# Designing a minibinder against a chalcid wasp acylphosphatase

The target is an acylphosphatase from Chalcidoidea, the chalcid wasps, or possibly one domain of that protein.

Target sequence: MASDDPLAHEPLVSVEFEVYGKVQGCSFTKYVRELCQRLGIVGWVKNSKTGTIVGKMQGPQALIDQMAQWLSTVGSPESEIHHCEFKDLCTVTKPGYKGFAVRF

Starting minibinder, 84 residues: DDEDFFLFLMFLLFFSLRRIYRKYRKRGDEERAEREFERAIRFFEELLRRVGLPPKVEEVRKAIYNPEAFRKYERAYRRYLRRQ

Backbone model:
């Protein structure tokens, strides 16, 4: 256990997302940042000009799957998620970002 | 800090369970509500394990309508957000 990090051997997955619904004005981007930072997922998230939440996340497949489920079904308190789209799903050899940040 | 993050996650789980209850169980769709409860609980258990925190999500499920439990989690949630 202490000698191996099983996450170090998982393929890294990259995916872009867009969350539709009543999702702005409820601190959605702050929740995404907090979850991703604690999980070790890198990337970015922002409020789009069209009223959605958009972003890109990269990390181990199991964690990306969990975040995708959270984005699609749970979301921040007070949010109402209607639909979530994912695109450009691929594997990457190394992270493209140093951490997870909210963009503006 | 780990304790604050744990309470933050419990607040999110508590909110998720309340949302499911309001959407499905109050409408009499109990089978759907139970599936969504289990999905939310499994997600938070796995999240807790991955960050090295105790997977004690059952307390939140049992406390969903307990006013004191709600206030405890709500206070921790507000504290956590103020630090952000």
């Amino acid at each position: 256990m202490a000698s191996d990090d099983p996450l170090a051997h998982e393929p890294l997955v990259s995916v872009e997302f867009e969350v539709y619904g009543k999702v702005q004005g409820c601190s959605f981007t702050k929740y995404v940042r907090e979850l991703c930072q604690r999980l070790g997922i890198v990337g970015w998230v922002k409020n789009s000009k069209t009223g959605t939440i958009v972003g890109k996340m990269q990390g181990p497949q199991a964690l990306i799957d969990q975040m995708a489920q959270w984005l699609s079904t749970v979301g921040s308190p007070e949010s109402e998620i209607h639909h979530c789209e994912f695109k450009d799903l691929c594997t990457v050899t190394k992270p493209g970002y140093k951490g997870f940040a909210v963009r503006f | 800090d780990d304790e604050d993050f744990f309470l933050f996650l419990m607040f999110l789980l508590f909110f998720s369970l309340r949302r499911i209850y309001r959407k499905y169980r109050k409408r009499g769709d109990e089978e759907r509500a139970e599936r969504e409860f289990e999905r939310a609980i499994r997600f938070f258990e796995e999240l807790l394990r991955r960050v090295g925190l105790p997977p004690k999500v059952e307390e939140v499920r049992k406390a969903i309508y307990n006013p004191e439990a709600f206030r405890k989690y709500e206070r921790a949630y507000r504290r956590y957000l103020r630090r952000q």

The target's site spans two helical stretches, one bearing K30, Y31, E34, L35, R38 and L39, the other L63, Q66, Q69, W70, T73 and V74. Loop residues S27 and G75 to S79 complete it.

Every structure and binding outcome here comes from computation, not experiment. Each trial makes replacements in the incumbent, the best design so far. Replaced residues always belong to the binder, and their partners are marked as the target's.

## Trial 1

What happens with F5M, F8M, L12S and E46R together? On helix 1, F5 lies against target R38, F8 against target Y31 and E34, and L12 against target Y31 and P77. On helix 2, E46 grazes target Q66.

Binding is predicted to strengthen greatly, and all four replacements enter the incumbent. M5 adds target E34, M8 makes a backbone hydrogen bond to target Y31, and S12 bonds to the target's G75 backbone, while R46 stays peripheral. Flexible methionines and a small hydroxyl may fit better than the bulkier originals, but no single replacement can be credited.

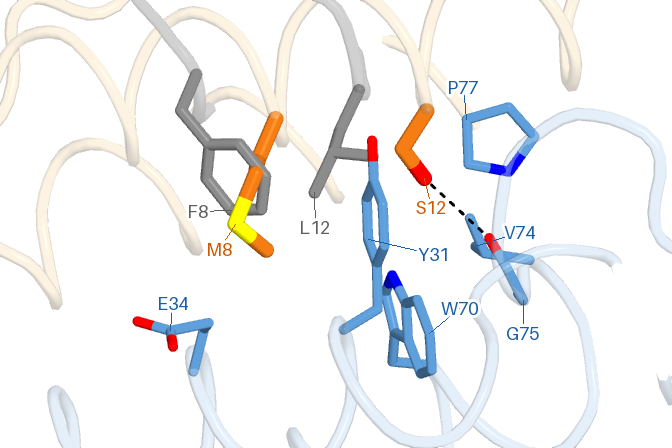
L12S and F8M near target Y31, E34 and G75, with old side chains gray, new ones orange and target residues blue. Here and below, any dashes link polar atoms that lie close in one sampled model; the discussion ignores those that don't recur across predictions.

## Trial 2

How does V51A fare? On helix 2, V51 touches target R38 and L39 and makes a backbone hydrogen bond to that arginine.

The replacement is predicted to weaken binding sharply. Alanine keeps both interactions with target R38 but no longer reaches L39, suggesting that valine's branches supply important hydrophobic packing.

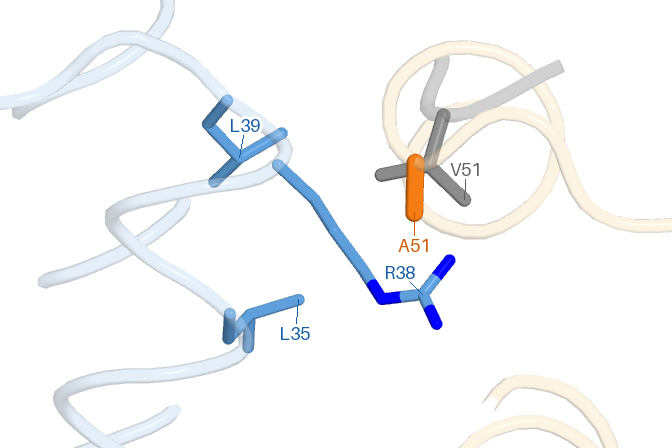
V51A beside target L35, R38 and L39.

## Trial 3

What does A40K do at a helix 2 position with no lasting target contact?

It is predicted to strengthen binding, and K40 is carried forward. Lysine hydrogen-bonds to target T73, including its backbone, and rests against target V74. Its length probably bridges a gap that alanine cannot.

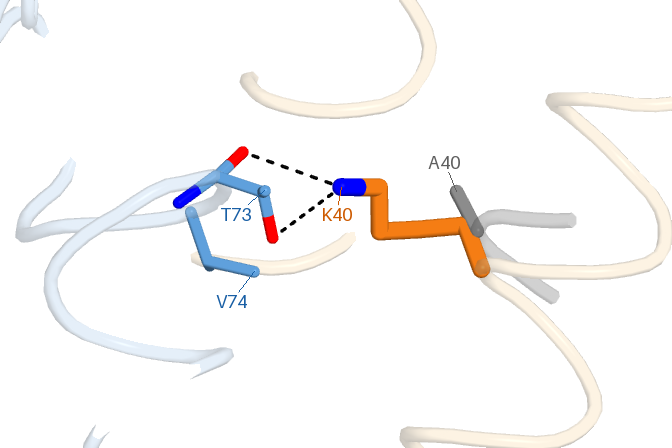
A40K beside target T73 and V74.

## Trial 4

What follows from L47F and V51T on helix 2? L47 meets target L35, L39 and Q66, while V51 meets target R38 and L39.

Predicted binding weakens, so the incumbent stays. F47 trades target L35 for W70, and T51 keeps valine's partners. The ring may fit awkwardly, or threonine's hydroxyl may suit this hydrophobic spot poorly.

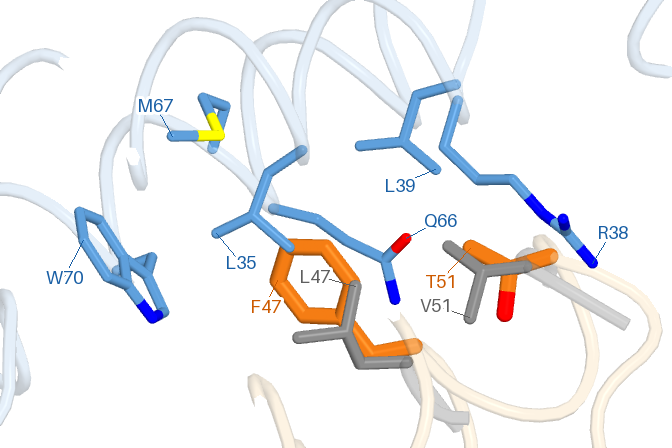
L47F and V51T among target L35, R38, L39, Q66 and W70.

## Trial 5

How do M8I, S16I, F44I and R50K act together? On helix 1, M8 engages target Y31 and E34, and S16 skims target T73 and V74. On helix 2, F44 touches target V74, while R50 contacts target L39 and L63 and hydrogen-bonds to Q66.

The combination is predicted to weaken binding greatly. The variant cannot be placed reliably on the target, so its contacts offer no explanation.

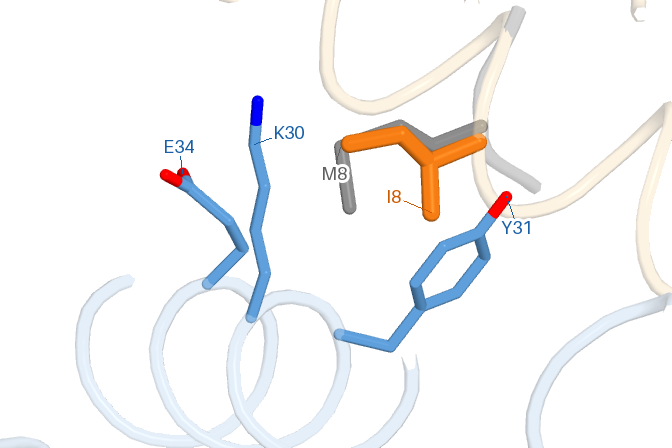
M8I near target K30, Y31 and E34.

## Trial 6

What comes of K40A with R50F? K40 bonds to target T73 and touches V74, while R50 bonds to target Q66 and lies along L39 and L63.

A large weakening of binding is predicted, and no dependable bound arrangement emerges. Undoing trial 3 plausibly contributes, but the phenylalanine's share is unknown.

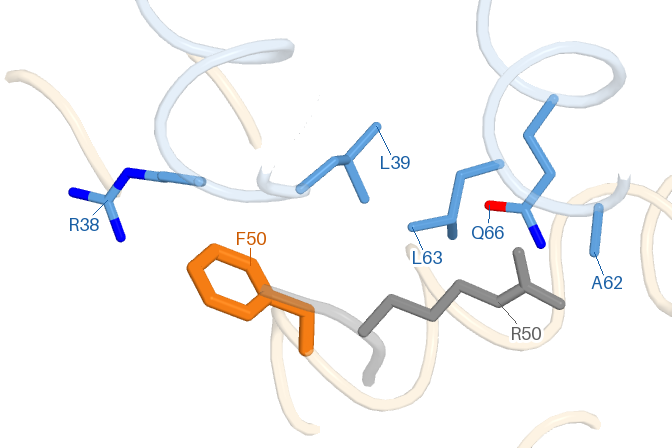
R50F near target L39, L63 and Q66.

## Trial 7

What is the effect of R27L and K40R? R27, on helix 1, has no regular target partner, whereas K40 engages target T73 and V74.

The pair is predicted to strengthen binding and joins the incumbent. R40 keeps the bond to the target's T73 backbone and the V74 contact, and binder S12 gains a hydrogen bond to target W70. Arginine may seat the helices better, though an indirect effect of L27 remains possible.

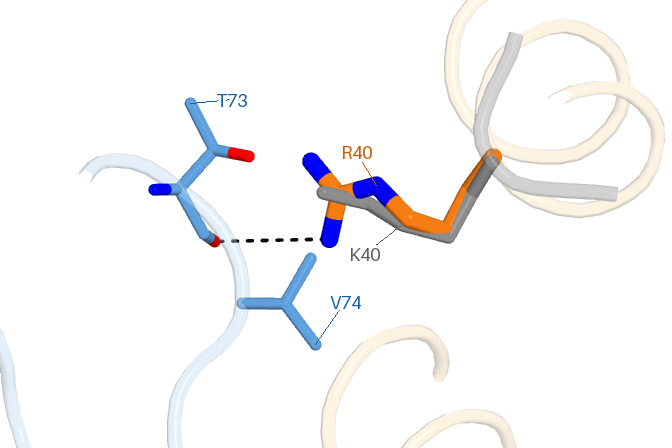
K40R beside target T73 and V74.

## Trial 8

How does the design respond to L9H and S12A on helix 1? L9 touches target L35. S12 rests on target Y31 and hydrogen-bonds to the target's W70 and G75 backbone.

Binding is expected to weaken markedly. H9 still meets target L35, and A12 touches target Y31 and P77 but loses serine's hydrogen bonds. Removing the hydroxyl and setting a polar ring against leucine could both be costly.

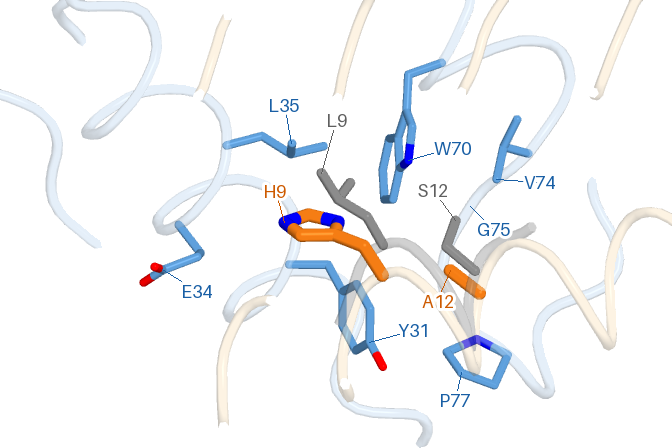
S12A and L9H among target Y31, L35, W70 and G75.

## Trial 9

What does D1S change at the binder's N-terminus, where aspartate only brushes target R38?

Predicted binding is essentially unchanged, and the incumbent keeps D1. Serine makes the same glancing contact, so this position probably contributes little.

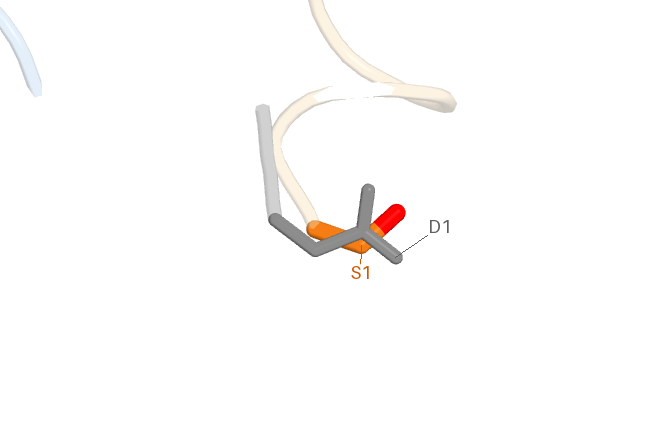
D1S, with no target residue close enough to be drawn.

## Trial 10

Where do F44W and R46S lead? F44 sits against target V74, and R46 scarcely reaches target Q66.

Together they are predicted to weaken binding substantially. W44 adds target W70 and S46 hydrogen-bonds to target Q66, but binder M8 and S12 lose their respective bonds to target Y31 and W70. The larger ring may disturb helix 1, costing more than the new contacts repay.

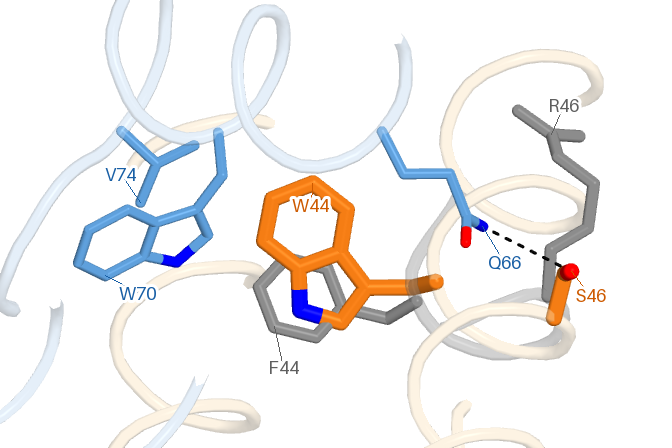
F44W and R46S near target Q66, W70 and V74.

## Trial 11

What results from M5V and R40N? M5 spans target E34, L35 and R38, while R40 bonds to the target's T73 backbone and touches V74.

Modelled binding weakens greatly. V5 retains only target R38, and N40 merely grazes target V74. Both side chains appear too short, though their effects cannot be separated.

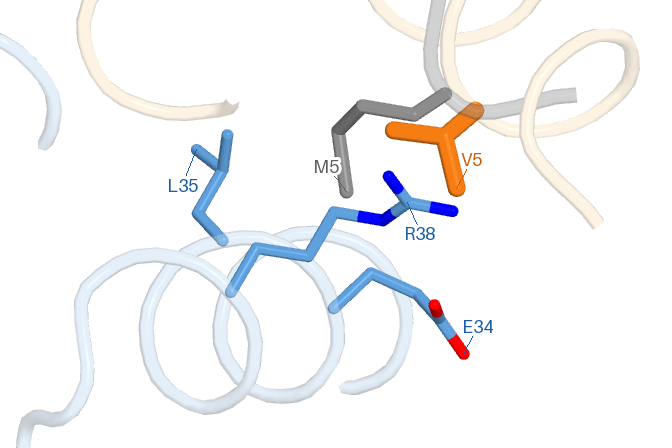
M5V beside target E34, L35 and R38.

## Trial 12

How do S12M and R50K compare with the incumbent? S12 engages target Y31, W70 and G75, while R50 touches target L63 and bonds to Q66.

They are predicted to weaken binding by a wide margin. M12 contacts target Y31, L35, W70 and P77 without serine's hydrogen bonds, and K50 keeps only target L63. Binder L9 also loses target L35. Extra hydrophobic bulk apparently does not make up for the lost bonds.

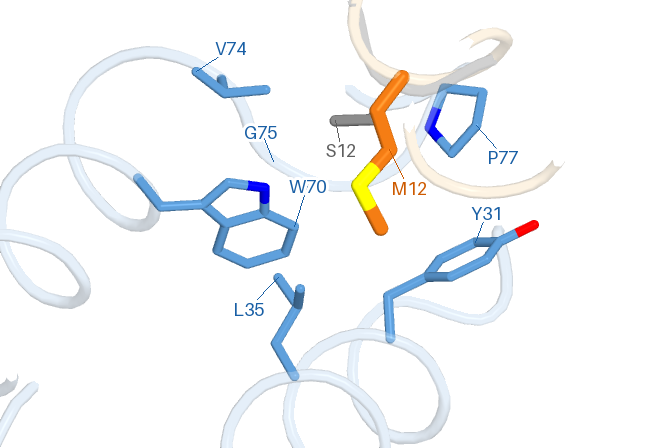
S12M among target Y31, L35, W70, G75 and P77.

## Trial 13

What happens with D2R, R19L, R46L and L47T? On helix 1, D2 forms a salt bridge with target R38, and R19 bonds to the backbone of target V74 and S79. R46 skims target Q66, and L47 touches target L39 and Q66.

The prediction is for much weaker binding, with no trustworthy placement on the target. Repulsion between binder R2 and target R38 is plausible, as is poorer packing by T47, but neither is demonstrated.

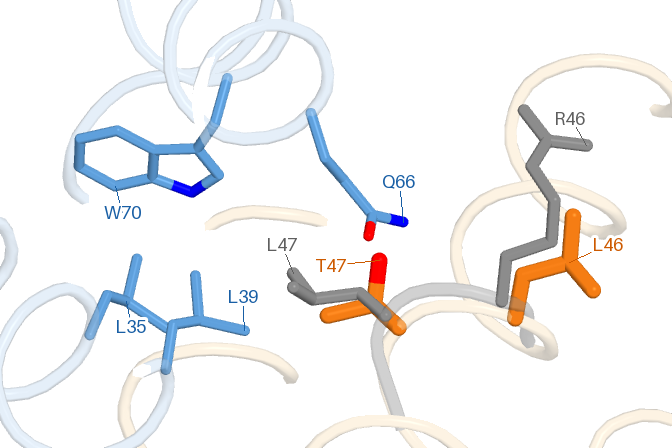
L47T and R46L, laid onto the incumbent's pose, near target L35, L39, Q66 and W70.

## Trial 14

What does F15Q do on helix 1, where the ring lies against target P77 and E78?

This replacement alone is predicted to weaken binding severely. Glutamine hardly reaches target P77, and binder M8 and S12 lose contacts too. Aromatic rings pack well against proline, so F15 probably anchors this part of the helix.

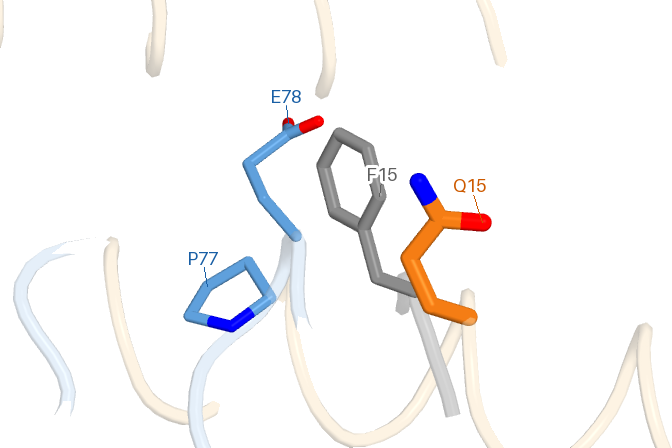
F15Q beside target P77 and E78.

## Trial 15

What comes of R50S with K72E? R50 touches target L63 and bonds to Q66, while K72, on helix 4, has no persistent target contact.

Binding is predicted to strengthen, and both replacements are kept. S50 gives up target L63 but preserves the Q66 hydrogen bond, and E72 stays off the interface. A compact polar residue seems sufficient at position 50, but the contacts do not explain the gain.

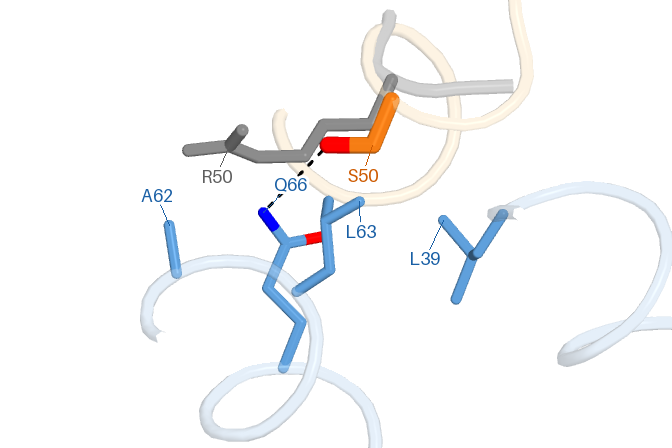
R50S near target L39, L63 and Q66.

## Trial 16

How do M5E, S12L, F43Y and Y77H fare? M5 meets target E34, L35 and R38, and S12 engages target Y31, W70 and G75. F43, on helix 2, covers target Q66, Q69, W70 and V74, while Y77, on helix 4, touches target P77 and E78.

The set is predicted to weaken binding greatly. E5 brings negative charge close to target E34, and L12 lacks serine's hydrogen bonds. These costs may outweigh new bonds from Y43 to the target backbone and from H77 to target Y31.

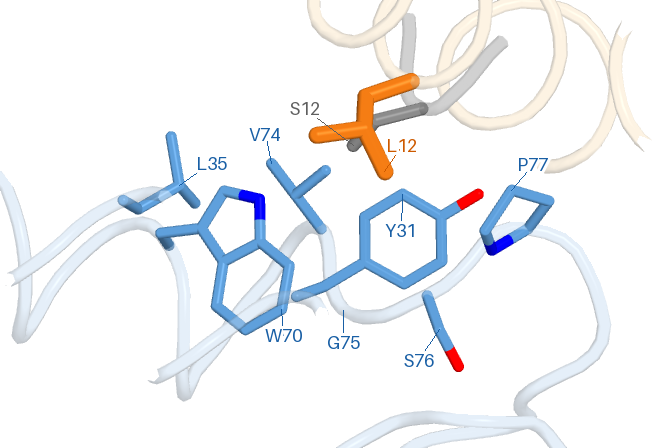
S12L among target Y31, W70, G75, S76 and P77.

## Trial 17

What follows from R19Y, where arginine hydrogen-bonds to the backbone of target V74 and S79?

Computed binding stays about level, and R19 remains. Tyrosine finds no stable partner, but binder R18 gains a salt bridge with target E78, which may compensate.

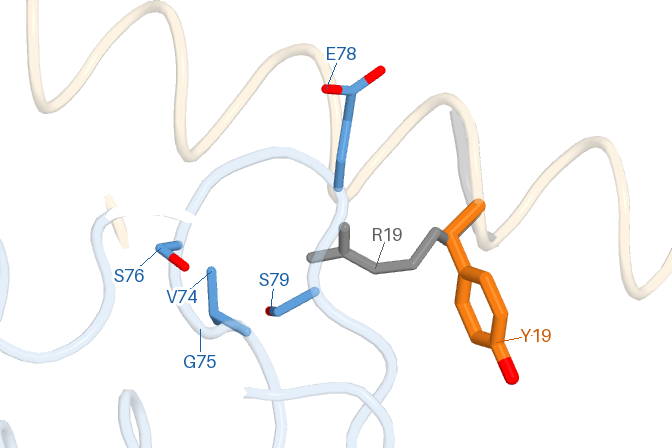
R19Y near target V74, E78 and S79.

## Trial 18

What is the effect of F43R and F44Y? F43 lies across target Q66, Q69, W70 and V74, and F44 also touches target V74.

The pair is predicted to weaken binding. R43 keeps only target Q69, and although Y44 adds target W70, binder S12 loses its bond to that residue, as in trial 10. Lost aromatic packing at 43 and crowding at 44 are both plausible causes.

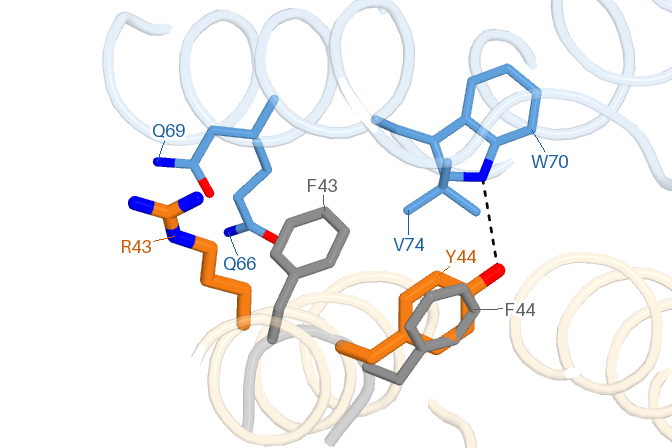
F43R and F44Y near target Q66, Q69, W70 and V74.

## The resulting design

The best design is the incumbent from trial 15, predicted to bind far more strongly than the start. It carries F5M, F8M, L12S, R27L, A40R, E46R, R50S and K72E, and its interface is modelled with confidence.

Final sequence: DDEDMFLMLMFSLFFSLRRIYRKYRKLGDEERAEREFERRIRFFERLLRSVGLPPKVEEVRKAIYNPEAFREYERAYRRYLRRQ

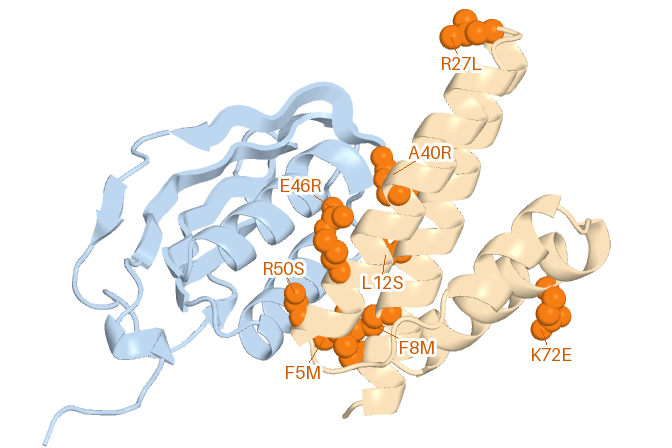
The final complex, with the target pale blue, the binder pale orange and side chains that differ from the start as orange spheres.

## What this target wants from a binder

Single replacements give the clearest lessons. The predictions favor an aromatic ring at binder position 15 against target P77, valine over alanine at 51 against target L39, and a long hydrogen-bond donor, lysine or arginine, at 40 to reach target T73.

Combined replacements give more tentative guidance. On helix 1, they favor serine at 12, bonding to target W70 and G75, with methionines at 5 and 8 and leucine at 9 along the target's Y31 to R38 stretch. On helix 2, they favor phenylalanines at 43 and 44 near target V74, leucine at 47 against target L39, and a hydrogen bond from 50 to target Q66.

Designs are predicted to fare worse when they lose the hydroxyl at 12, enlarge the ring at 44, shorten 5 or 40, or put like charges beside target E34 or R38. Added contacts alone are a poor guide, since several variants gain them while predicted binding weakens.